The target is a GIY-YIG nuclease family protein from Pelagerythrobacter marinus.

Target sequence: MSVYFMTCRSLGQVKIGHSCNPQRRLETLQSGCPMPLVIEATMRGGRAQEMALHSRFAAHRRQGEWFELTPEIDALITERRRAQNDKWFKRQGLVSELEKAA

Starting antibody Fv, numbered sequentially along each chain: VH: EVQLQQSGAELVRPGSSVKISCKGSGYTFTDYTMNWVKQRPGQGLEWIGQIIPANSYTNYNGKFKGKATLTADKSSSTAYMQLSSLTSEDSAVYFCASSGYFGNIAMPFWGQGTSVTVSS VL: DIVLTQSPASLTVSLGQRATISCRASESLSKYNYNDLHWYQQKPGQPPKLLIYRASILLSGIPARFSGSGSRTDFTLTINPVEADDVATYYCQQDLSYRYTFGGGTKLEIK

Modelled complex:
């Protein structure tokens, strides 16, 4: 179960949800949305983690599970994306150890 | 072993279009982002854009909007770049390069390059 | 777009000496404790080869005489000692923004 950050950069918005299959969720949502959607990051967690993030960013909510893509939310997405990319490099055998930036 | 195999050299006339391919193997094609990079003879590297094969999301360098069109065929693990309205400025070697999860543009895997020559 | 300015454009060194290549970014690449700068080597007739990930992380299989350092706007690739196999053009590349850019390149030659 993963929490996902699905962005619509053209509208400056992000959906924060959870799914056992975020890619399938993206495909379903994309079929109803004329603007490109992208999952930019995920993190471990389910409904509890999702609700915590919704509460944290409540002041920036637009509609339902969609939020303004503020600098704070973009920072969280960026941190998660980089952590996932580091993990991918290690998994591919491209680096043996990765140092997390402080 | 990850391999990116590009289609062969193209000799084309001004004003025409060309479509070059990049077939990936040794990895799950839909888990990667495919990038395209231009290099004119004796010149540096220029990023054209990227495609996420899983949903065909594209992100272009604005200089190449209207010039380049990126597509992907998940069933054949092949990415394509079409260049339109060709001029001599489009004569270059074009590389595909795969990177990991979206937004990771460090590109550890590169194709061999496809030479496109536009001559009158 | 983030402009990456490499210097020098061309560098000639003797075998066994130190080569230092600079990359300066038009804005900080050190957002959220990550350095979003990478280094590539390209030999004639070959595709670029990734050497260094996130400014300082050496890829597996790259000789230890290559190293990277720097932060924010100023980054350095160092080759020490320079060997004949290092004759190539070196590029920095950033991925801080979704509009990815390369530096102009630095050609390394041996005296």
């Amino acid at each position: 179960m993963s929490v996902y950050f699905m962005t619509c950069r053209s509208l400056g918005q992000v959906k924060i949800g959870h799914s056992c299959n975020p890619q399938r969720r993206l495909e379903t949502l994309q079929s109803g949305c004329p603007m490109p959607l992208v999952i930019e990051a995920t993190m471990r967690g389910g409904r509890a983690q999702e609700m915590a993030l919704h509460s944290r960013f409540a002041a920036h909510r637009r509609q339902g599970e969609w939020f303004e893509l503020t600098p704070e939310i973009d920072a969280l997405i960026t941190e998660r994306r980089r952590a996932q990319n580091d993990k991918w490099f290690k998994r591919q055998g491209l680096v043996s150890e990765l140092e997390k930036a402080a | 072993e990850v391999q990116l195999q590009q289609s062969g050299a193209e000799l084309v006339r001004p004003g025409s279009s060309v479509k070059i391919s990049c077939k990936g193997s040794g990895y799950t094609f839909t888990d990667y982002t495919m990038n395209w990079v231009k290099q004119r003879p004796g010149q540096g590297l220029e990023w054209i854009g990227q495609i996420i094969p899983a949903n065909s999301y594209t992100n272009y360098n604005g200089k190449f909007k209207g010039k380049a069109t990126l597509t992907a065929d998940k069933s054949s693990s092949t990415a394509y770049m079409q260049l339109s309205s060709l001029t001599s400025e489009d004569s270059a070697v074009y590389f595909c390069a795969s990177s990991g999860y979206f937004g990771n543009i460090a590109m550890p895997f590169w194709g061999q390059g496809t030479s496109v020559t536009v001559s009158s | 777009d983030i402009v990456l300015t490499q210097s020098p454009a061309s560098l000639t060194v003797s075998l066994g000496q130190r080569a230092t290549i600079s990359c300066r970014a038009s804005e900080s690449l050190s957002k959220y404790n990550y350095n979003d700068l990478h280094w590539y080597q390209q030999k004639p007739g070959q595709p670029p080869k990734l050497l260094i990930y996130r400014a300082s992380i050496l890829l597996s299989g790259i000789p230890a005489r290559f190293s990277g350092s720097g932060s924010r706007t100023d980054f350095t690739l160092t080759i020490n000692p320079v060997e004949a196999d290092d004759v190539a053009t070196y590029y920095c590349q950033q991925d801080l923004s979704y509009r990815y850019t390369f530096g102009g390149g630095t050609k390394l030659e041996i005296k």

Every structure and effect on binding described here is a computed prediction rather than a measurement.

Trial 1 makes the mutations VH p.Tyr32Gln and VH p.Ile105Thr. Tyr32 rests against target Trp88 and hydrogen-bonds to target Gln92, while Ile105 has no lasting contact. What's the verdict on predicted binding?

Prediction: Favorable, stronger binding. This design becomes the incumbent, the base for further mutations until something beats it. Gln32 keeps only the Trp88 contact, and VH Tyr101 gains a backbone hydrogen bond to target Asn85. Neither mutation can be credited alone.

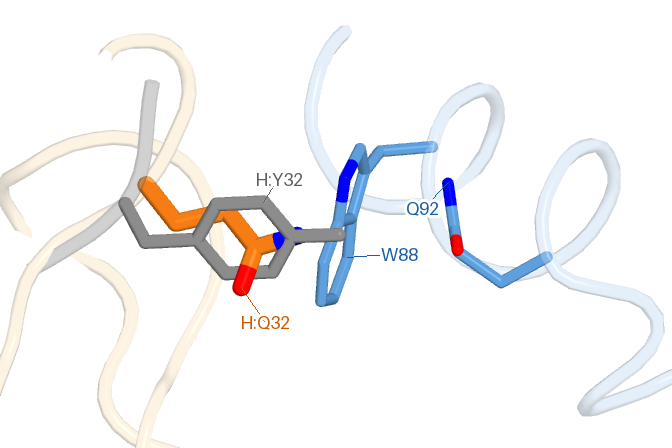
VH p.Tyr32Gln, with the old side chain gray, the new one orange, and target Trp88 and Gln92 blue. These views use one predicted model apiece and draw its polar contacts as dashes; some don't hold up in repeat predictions, and the text doesn't count them.

Trial 2 pairs VH p.Tyr101Ser with VL p.Leu59Ser. Tyr101 contacts target Gln84, Asn85, Trp88 and Arg91; Leu59 meets target Val95. The pair would impair modelled recognition: true?

Prediction: True, severely, so the incumbent stays. Ser101 loses hold of the target and Ser59 only grazes target Leu94. Serine is probably too small to replace the lost packing.

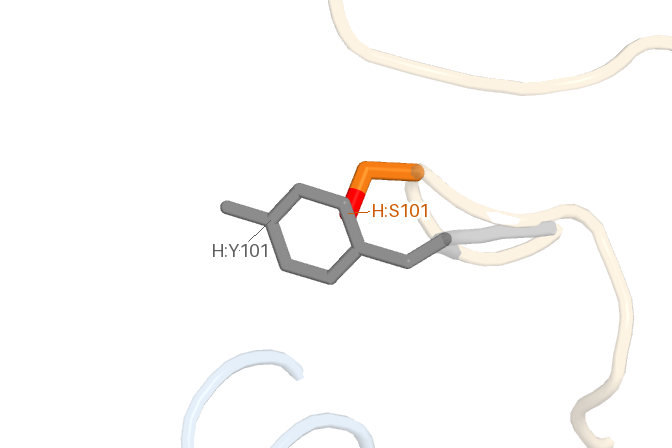
VH p.Tyr101Ser, with the old binder laid onto the new pose and no target residue near enough to draw.

Trial 3 tests VH p.Phe109Trp and VL p.Leu59Lys. Phe109 lies against target Trp88 and Leu94, and Leu59 against target Val95. Is computed binding tighter, looser or the same?

Prediction: About the same, and neither is kept. Trp109 adds target Gln92, and Lys59 shifts to Leu94. Lost packing by VH Tyr101 may offset the gains.

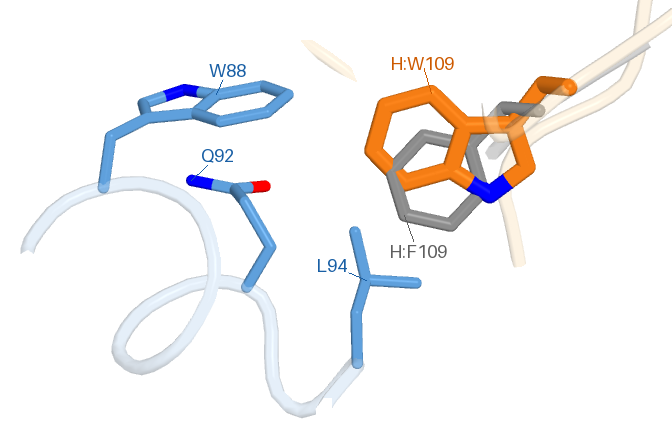
VH p.Phe109Trp beside target Trp88, Gln92 and Leu94.

Trial 4 alters CDR-H3 with VH p.Gly100Ser and VH p.Asn104Gly. Gly100 skims target Asn85 and Trp88; Asn104 touches Asn85 and hydrogen-bonds to target Arg81 and Arg82. True or false: predicted binding falls below the incumbent's?

Prediction: False, it improves, and both carry forward. Ser100 hydrogen-bonds to Asn85 and meets Trp88, Gly104 makes little contact, and VH Phe102 gains target Ala41 and Arg81. The small hydroxyl may anchor the loop while glycine lets it settle.

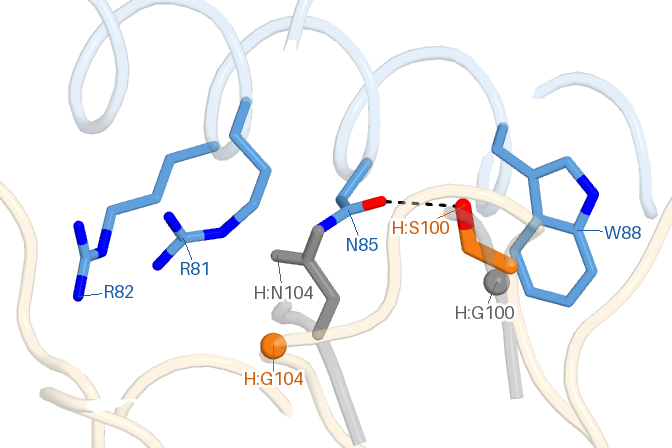
VH p.Asn104Gly and VH p.Gly100Ser with target Arg81, Arg82, Asn85 and Trp88.

Trial 5 introduces VH p.Phe102Ser and VH p.Pro108Asp. Phe102 spans the target's Glu40–Thr42 strand and helical Arg81 and Gln84; Pro108 nestles against target Trp88, Phe89 and Leu94. Does the modelled binder become less sticky?

Prediction: Yes, much less, and both are dropped. Ser102 retains only Glu40 and Arg81. Asp108 hydrogen-bonds to Trp88 but puts a charge among hydrophobic side chains. Either change could be costly.

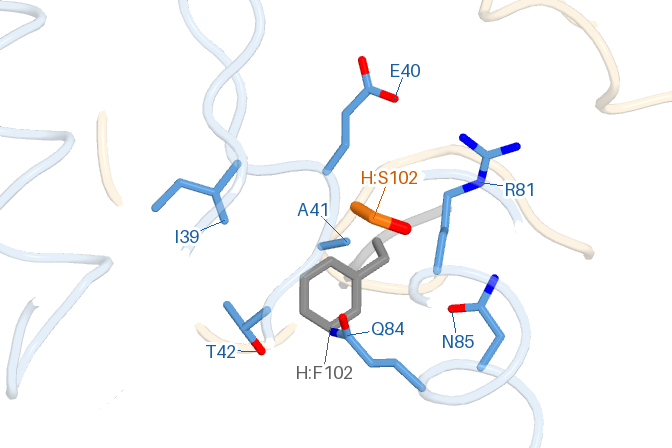
VH p.Phe102Ser with target Glu40, Ala41, Thr42, Arg81 and Gln84.

Trial 6 combines VH p.Pro108Arg and VL p.Ser60Pro. Pro108 occupies that hydrophobic patch, and Ser60 hydrogen-bonds to the target backbone at Gly93 and Leu94. Which direction does predicted binding move?

Prediction: Sharply downward; the incumbent stands. Arg108 loses Leu94. Pro60 touches Gly93 and Leu94 but has no hydroxyl or backbone NH to donate hydrogen bonds, which plausibly adds to the cost.

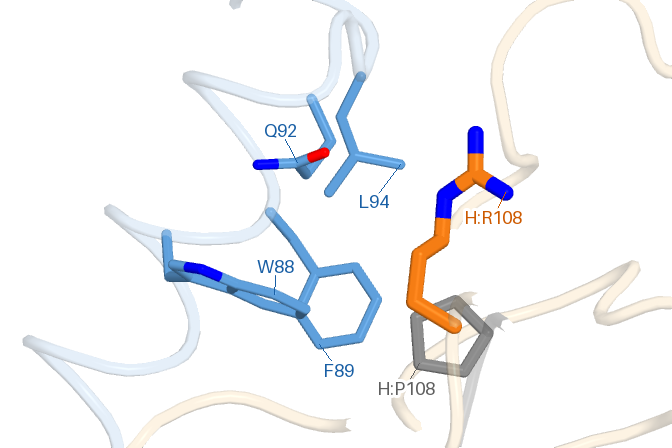
VH p.Pro108Arg near target Trp88, Phe89, Gln92 and Leu94.

Trial 7 makes VH p.Phe109Ile and VL p.Asp36Trp. Phe109 contacts target Trp88 and Leu94, while Asp36, in CDR-L1, forms a salt bridge with target Arg82. What's the computed binding verdict?

Prediction: Unfavorable, far weaker, so neither stays. Ile109 disengages, and Trp36 lies against target Thr78, Arg81 and Arg82. Bulk is probably a poor substitute for the charge pair.

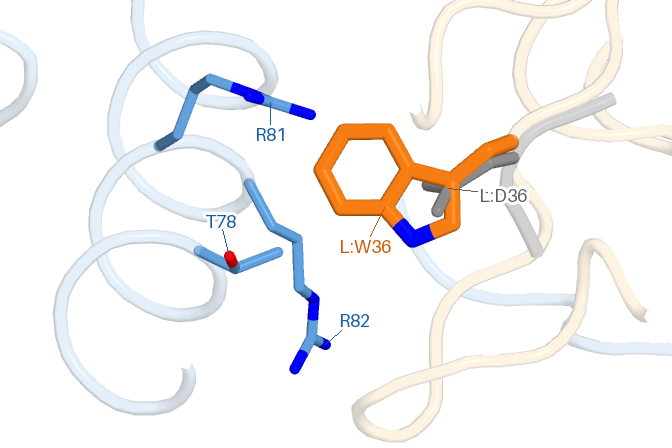
VL p.Asp36Trp with target Thr78, Arg81 and Arg82.

Trial 8 tests VH p.Ser100Met and VL p.Tyr32Met. Ser100 hydrogen-bonds to target Asn85 and touches target Trp88; Tyr32 covers target Ala75 and Thr78. Modelled recognition would suffer: true?

Prediction: True, greatly, and the pair is discarded. Met100 contacts target Gln84, Asn85 and Trp88 without the hydrogen bond, while Met32 moves to target Glu79. A long nonpolar chain may fit poorly beside Asn85.

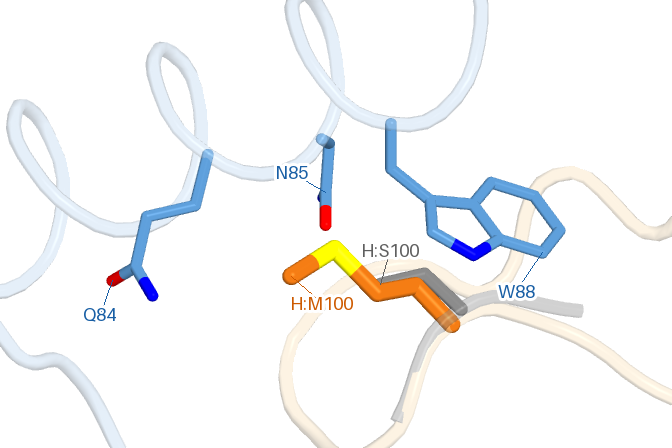
VH p.Ser100Met with target Gln84, Asn85 and Trp88.

Trial 9 joins VH p.Ile52Tyr, in CDR-H2, to VH p.Gly104Asn. Ile52 brushes target Val38, and Gly104 skims target Arg81 and Asn85. True or false: this variant is expected to bind less well?

Prediction: True, and the incumbent remains. Tyr52 settles against Val38 and Asn104 against Arg81, but VL Tyr98 loses its hold on Arg81. Asn104 may be displacing it.

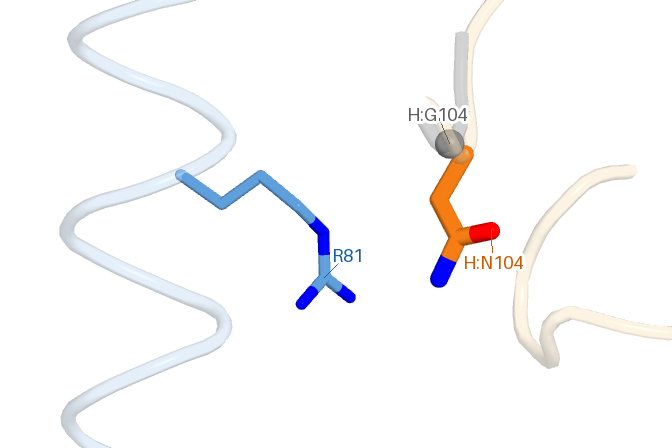
VH p.Gly104Asn beside target Arg81.

Trial 10 brings VH p.Phe102Thr and VL p.Asp36Glu. Phe102 bridges the target's strand and helix, and Asp36 pairs with target Arg82. Does predicted stickiness drop?

Prediction: Yes, so neither is kept. Glu36 preserves the salt bridge, whereas Thr102 reaches only target Glu40 and Arg81. The missing aromatic ring is the likelier cause.

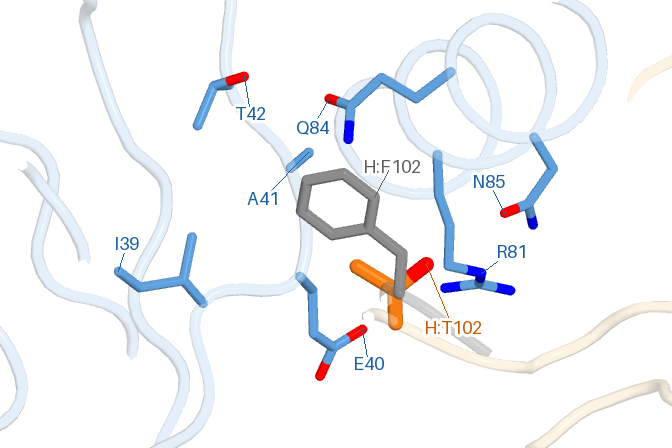
VH p.Phe102Thr with target Glu40, Ala41, Thr42, Arg81 and Gln84.

Trial 11 changes CDR-L1 with VL p.Tyr32Asn and VL p.Tyr34Leu. Tyr32 rests on target Ala75 and Thr78, and Tyr34 on target Arg82. Which way does computed binding go?

Prediction: It stays roughly flat, leaving the incumbent in place. Asn32 makes only glancing contacts; Leu34 keeps Arg82 and adds target Ala101. Neither ring seems essential.

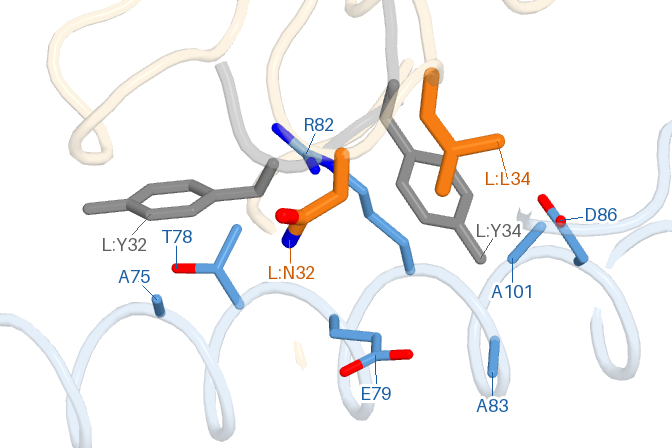
VL p.Tyr34Leu and VL p.Tyr32Asn with target Ala75, Thr78, Arg82 and Ala101.

Trial 12 pairs VH p.Tyr101Thr with VL p.Tyr98Asn. Tyr101 now hydrogen-bonds to target Gln23, and Tyr98, in CDR-L3, to target Glu40 and Arg81. What's the verdict on modelled binding?

Prediction: Unfavorable, weaker binding; both are dropped. Neither replacement keeps a stable contact, presumably because these shorter side chains cannot reach the tyrosines' partners.

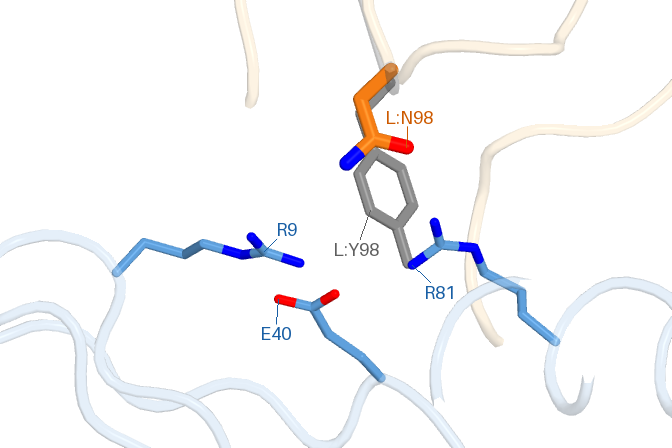
VL p.Tyr98Asn with target Arg9, Glu40 and Arg81.

Trial 13 introduces VH p.Gly103Arg and VL p.Leu59Ile. The Gly103 backbone hydrogen-bonds to target Asn85, and Leu59 touches target Leu94 and Val95. These would impair predicted recognition: true?

Prediction: Not true; it improves, giving a new incumbent. Despite nearby target Arg9, Arg103 forms a salt bridge with target Glu40, lies against target Val38 and makes a backbone hydrogen bond to target Arg81. Ile59 meets target Phe89 and Leu94. Charge pairing and hydrophobic fit may both contribute.

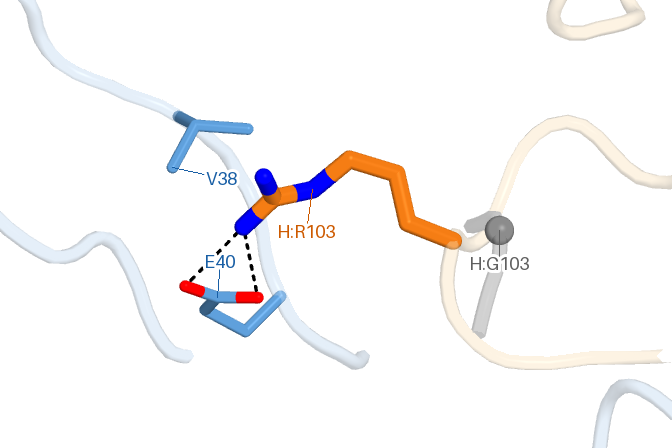
VH p.Gly103Arg beside target Val38 and Glu40.

Trial 14 makes VH p.Phe109Glu and VL p.Leu96Ser. Phe109 touches target Trp88, while Leu96 only brushes target Arg81 and Arg82. True or false: computed binding no longer matches the incumbent's?

Prediction: False, it is about equal, and the incumbent stays. Neither new residue holds a contact, suggesting that both positions contribute little here.

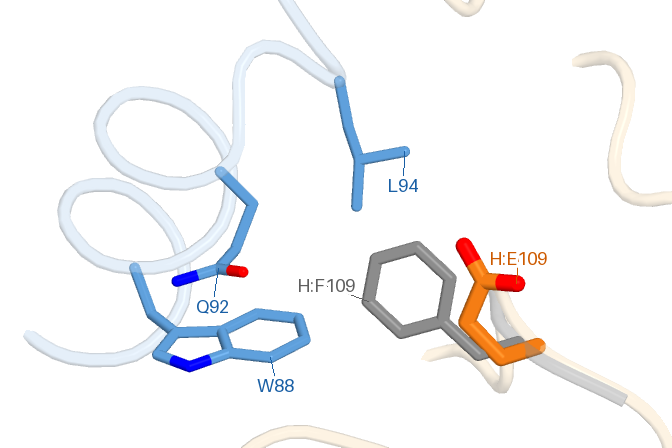
VH p.Phe109Glu with target Trp88, Gln92 and Leu94.

Trial 15 combines VH p.Ile52Tyr and VH p.Arg103Gly. Ile52 grazes target Val38, and Arg103 engages target Val38, Glu40 and Arg81. Is the modelled binder less sticky?

Prediction: Yes, and neither carries forward. Tyr52 presses against Val38, and Gly103 regains its backbone bond to target Asn85. Losing the salt bridge is a plausible cause, though Tyr52 could share the blame.

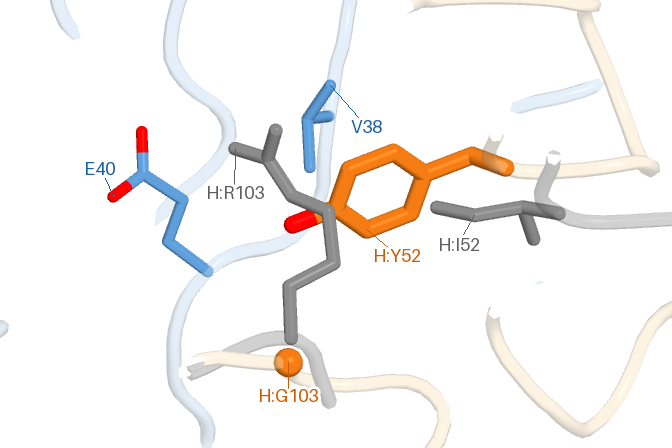
VH p.Arg103Gly and VH p.Ile52Tyr with target Val38 and Glu40.

Trial 16 tests VH p.Ser100Met with the framework mutation VL p.Tyr53Val. Ser100 engages target Asn85 and Trp88; Tyr53 hydrogen-bonds to target Asp86 and touches target Phe89 and Val95. Where does predicted binding move?

Prediction: Far downward; the incumbent holds. Met100 still contacts Asn85 and Trp88, and Val53 keeps only Phe89. Both replacements remove a hydrogen-bonding hydroxyl, which probably matters along this helix.

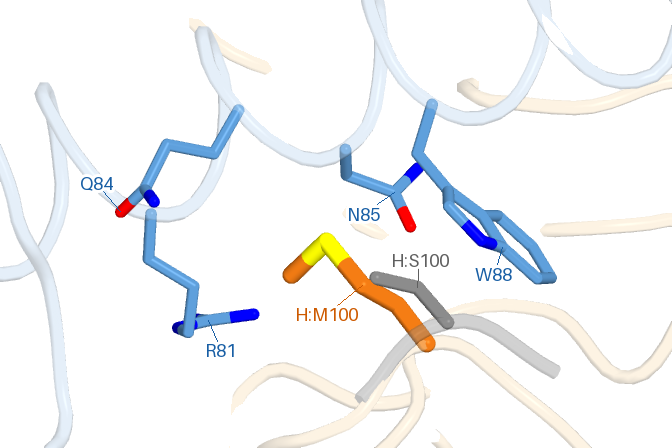
VH p.Ser100Met with target Arg81, Gln84, Asn85 and Trp88.

Trial 17 brings VL p.Arg54Thr and VL p.Tyr98Val. Arg54 forms a salt bridge with target Asp86 close to target Arg82; Tyr98 contacts target Arg9, Glu40 and Arg81. What's the computed verdict?

Prediction: Indifferent, no real change, so neither is adopted. Both positions disengage, while VL Tyr34 gains a hydrogen bond to Asp86. That bond and reduced repulsion from Arg82 may compensate.

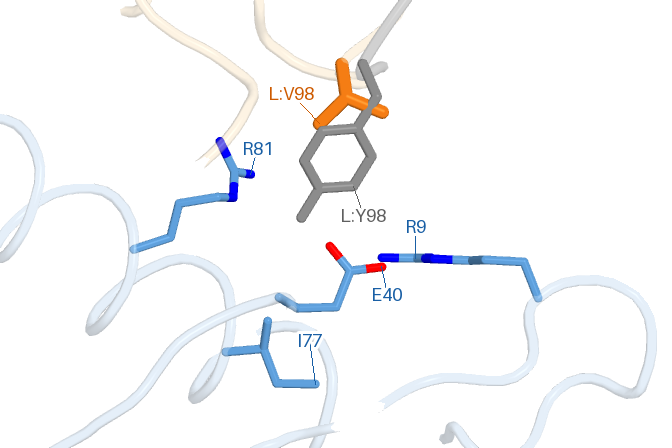
VL p.Tyr98Val with target Arg9, Glu40, Ile77 and Arg81.

Trial 18 pairs VH p.Pro108Asn with VL p.Lys31Thr. Pro108 sits against target Trp88, Phe89 and Leu94, and the Lys31 backbone hydrogen-bonds to target Arg82. Modelled recognition would be impaired: true?

Prediction: True, and both are dropped. Each replacement keeps the same partners, so those contacts do not explain the decline. Proline's rigidity and nonpolar ring may matter.

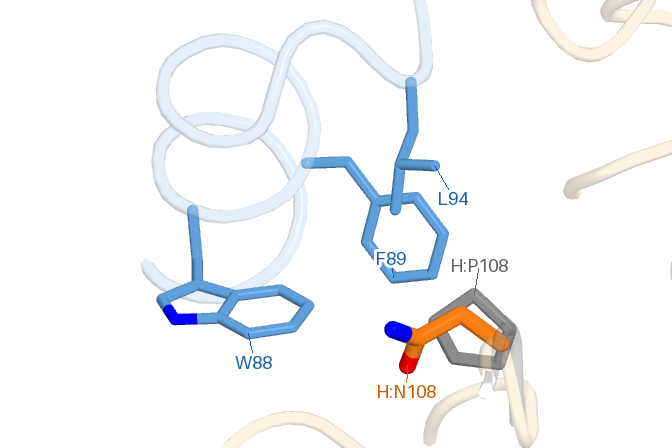
VH p.Pro108Asn with target Trp88, Phe89 and Leu94.

The best design comes from trial 13 and is predicted to bind far better than the start. It carries VH p.Tyr32Gln, p.Gly100Ser, p.Gly103Arg, p.Asn104Gly and p.Ile105Thr, plus VL p.Leu59Ile.

Final sequence: VH: EVQLQQSGAELVRPGSSVKISCKGSGYTFTDQTMNWVKQRPGQGLEWIGQIIPANSYTNYNGKFKGKATLTADKSSSTAYMQLSSLTSEDSAVYFCASSSYFRGTAMPFWGQGTSVTVSS VL: DIVLTQSPASLTVSLGQRATISCRASESLSKYNYNDLHWYQQKPGQPPKLLIYRASILISGIPARFSGSGSRTDFTLTINPVEADDVATYYCQQDLSYRYTFGGGTKLEIK

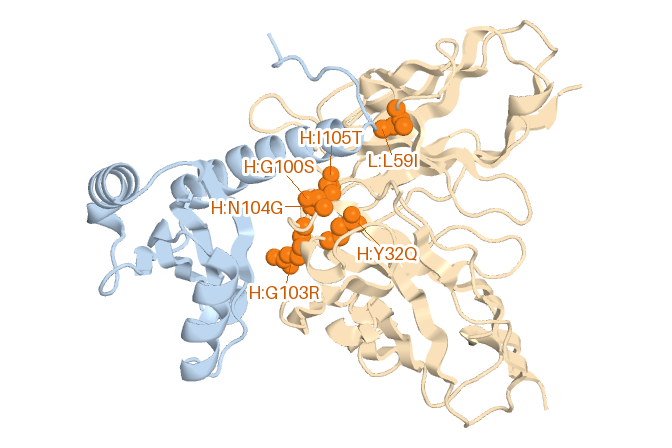
The final complex, with the target pale blue, the binder pale orange and side chains that differ from the start as orange spheres.

What does this target want? Because mutations came in pairs, each position's role is an inference. The predictions favor a CDR-H3 that joins the target's strand to its helix: a small hydroxyl at VH 100 for target Asn85, aromatics at VH 101 and 102, arginine at VH 103 for target Glu40, and glycine at VH 104. Against the target's hydrophobic Trp88, Phe89 and Leu94, they favor VH Pro108 and VL Ile59. They also favor keeping VL Asp36 for target Arg82, VL Tyr53 for target Asp86 and Phe89, and VL Ser60 for the target backbone at Leu94.

VH 109 and VL 32, 34, 54, 96 and 98 each tolerate change in at least one pairing. The predictions disfavor shrinking VH 101 or 102, placing methionine at VH 100, making VH 108 polar or charged, and giving up the salt bridge at VL 36 or the hydrogen bonds at VL 53 and 60.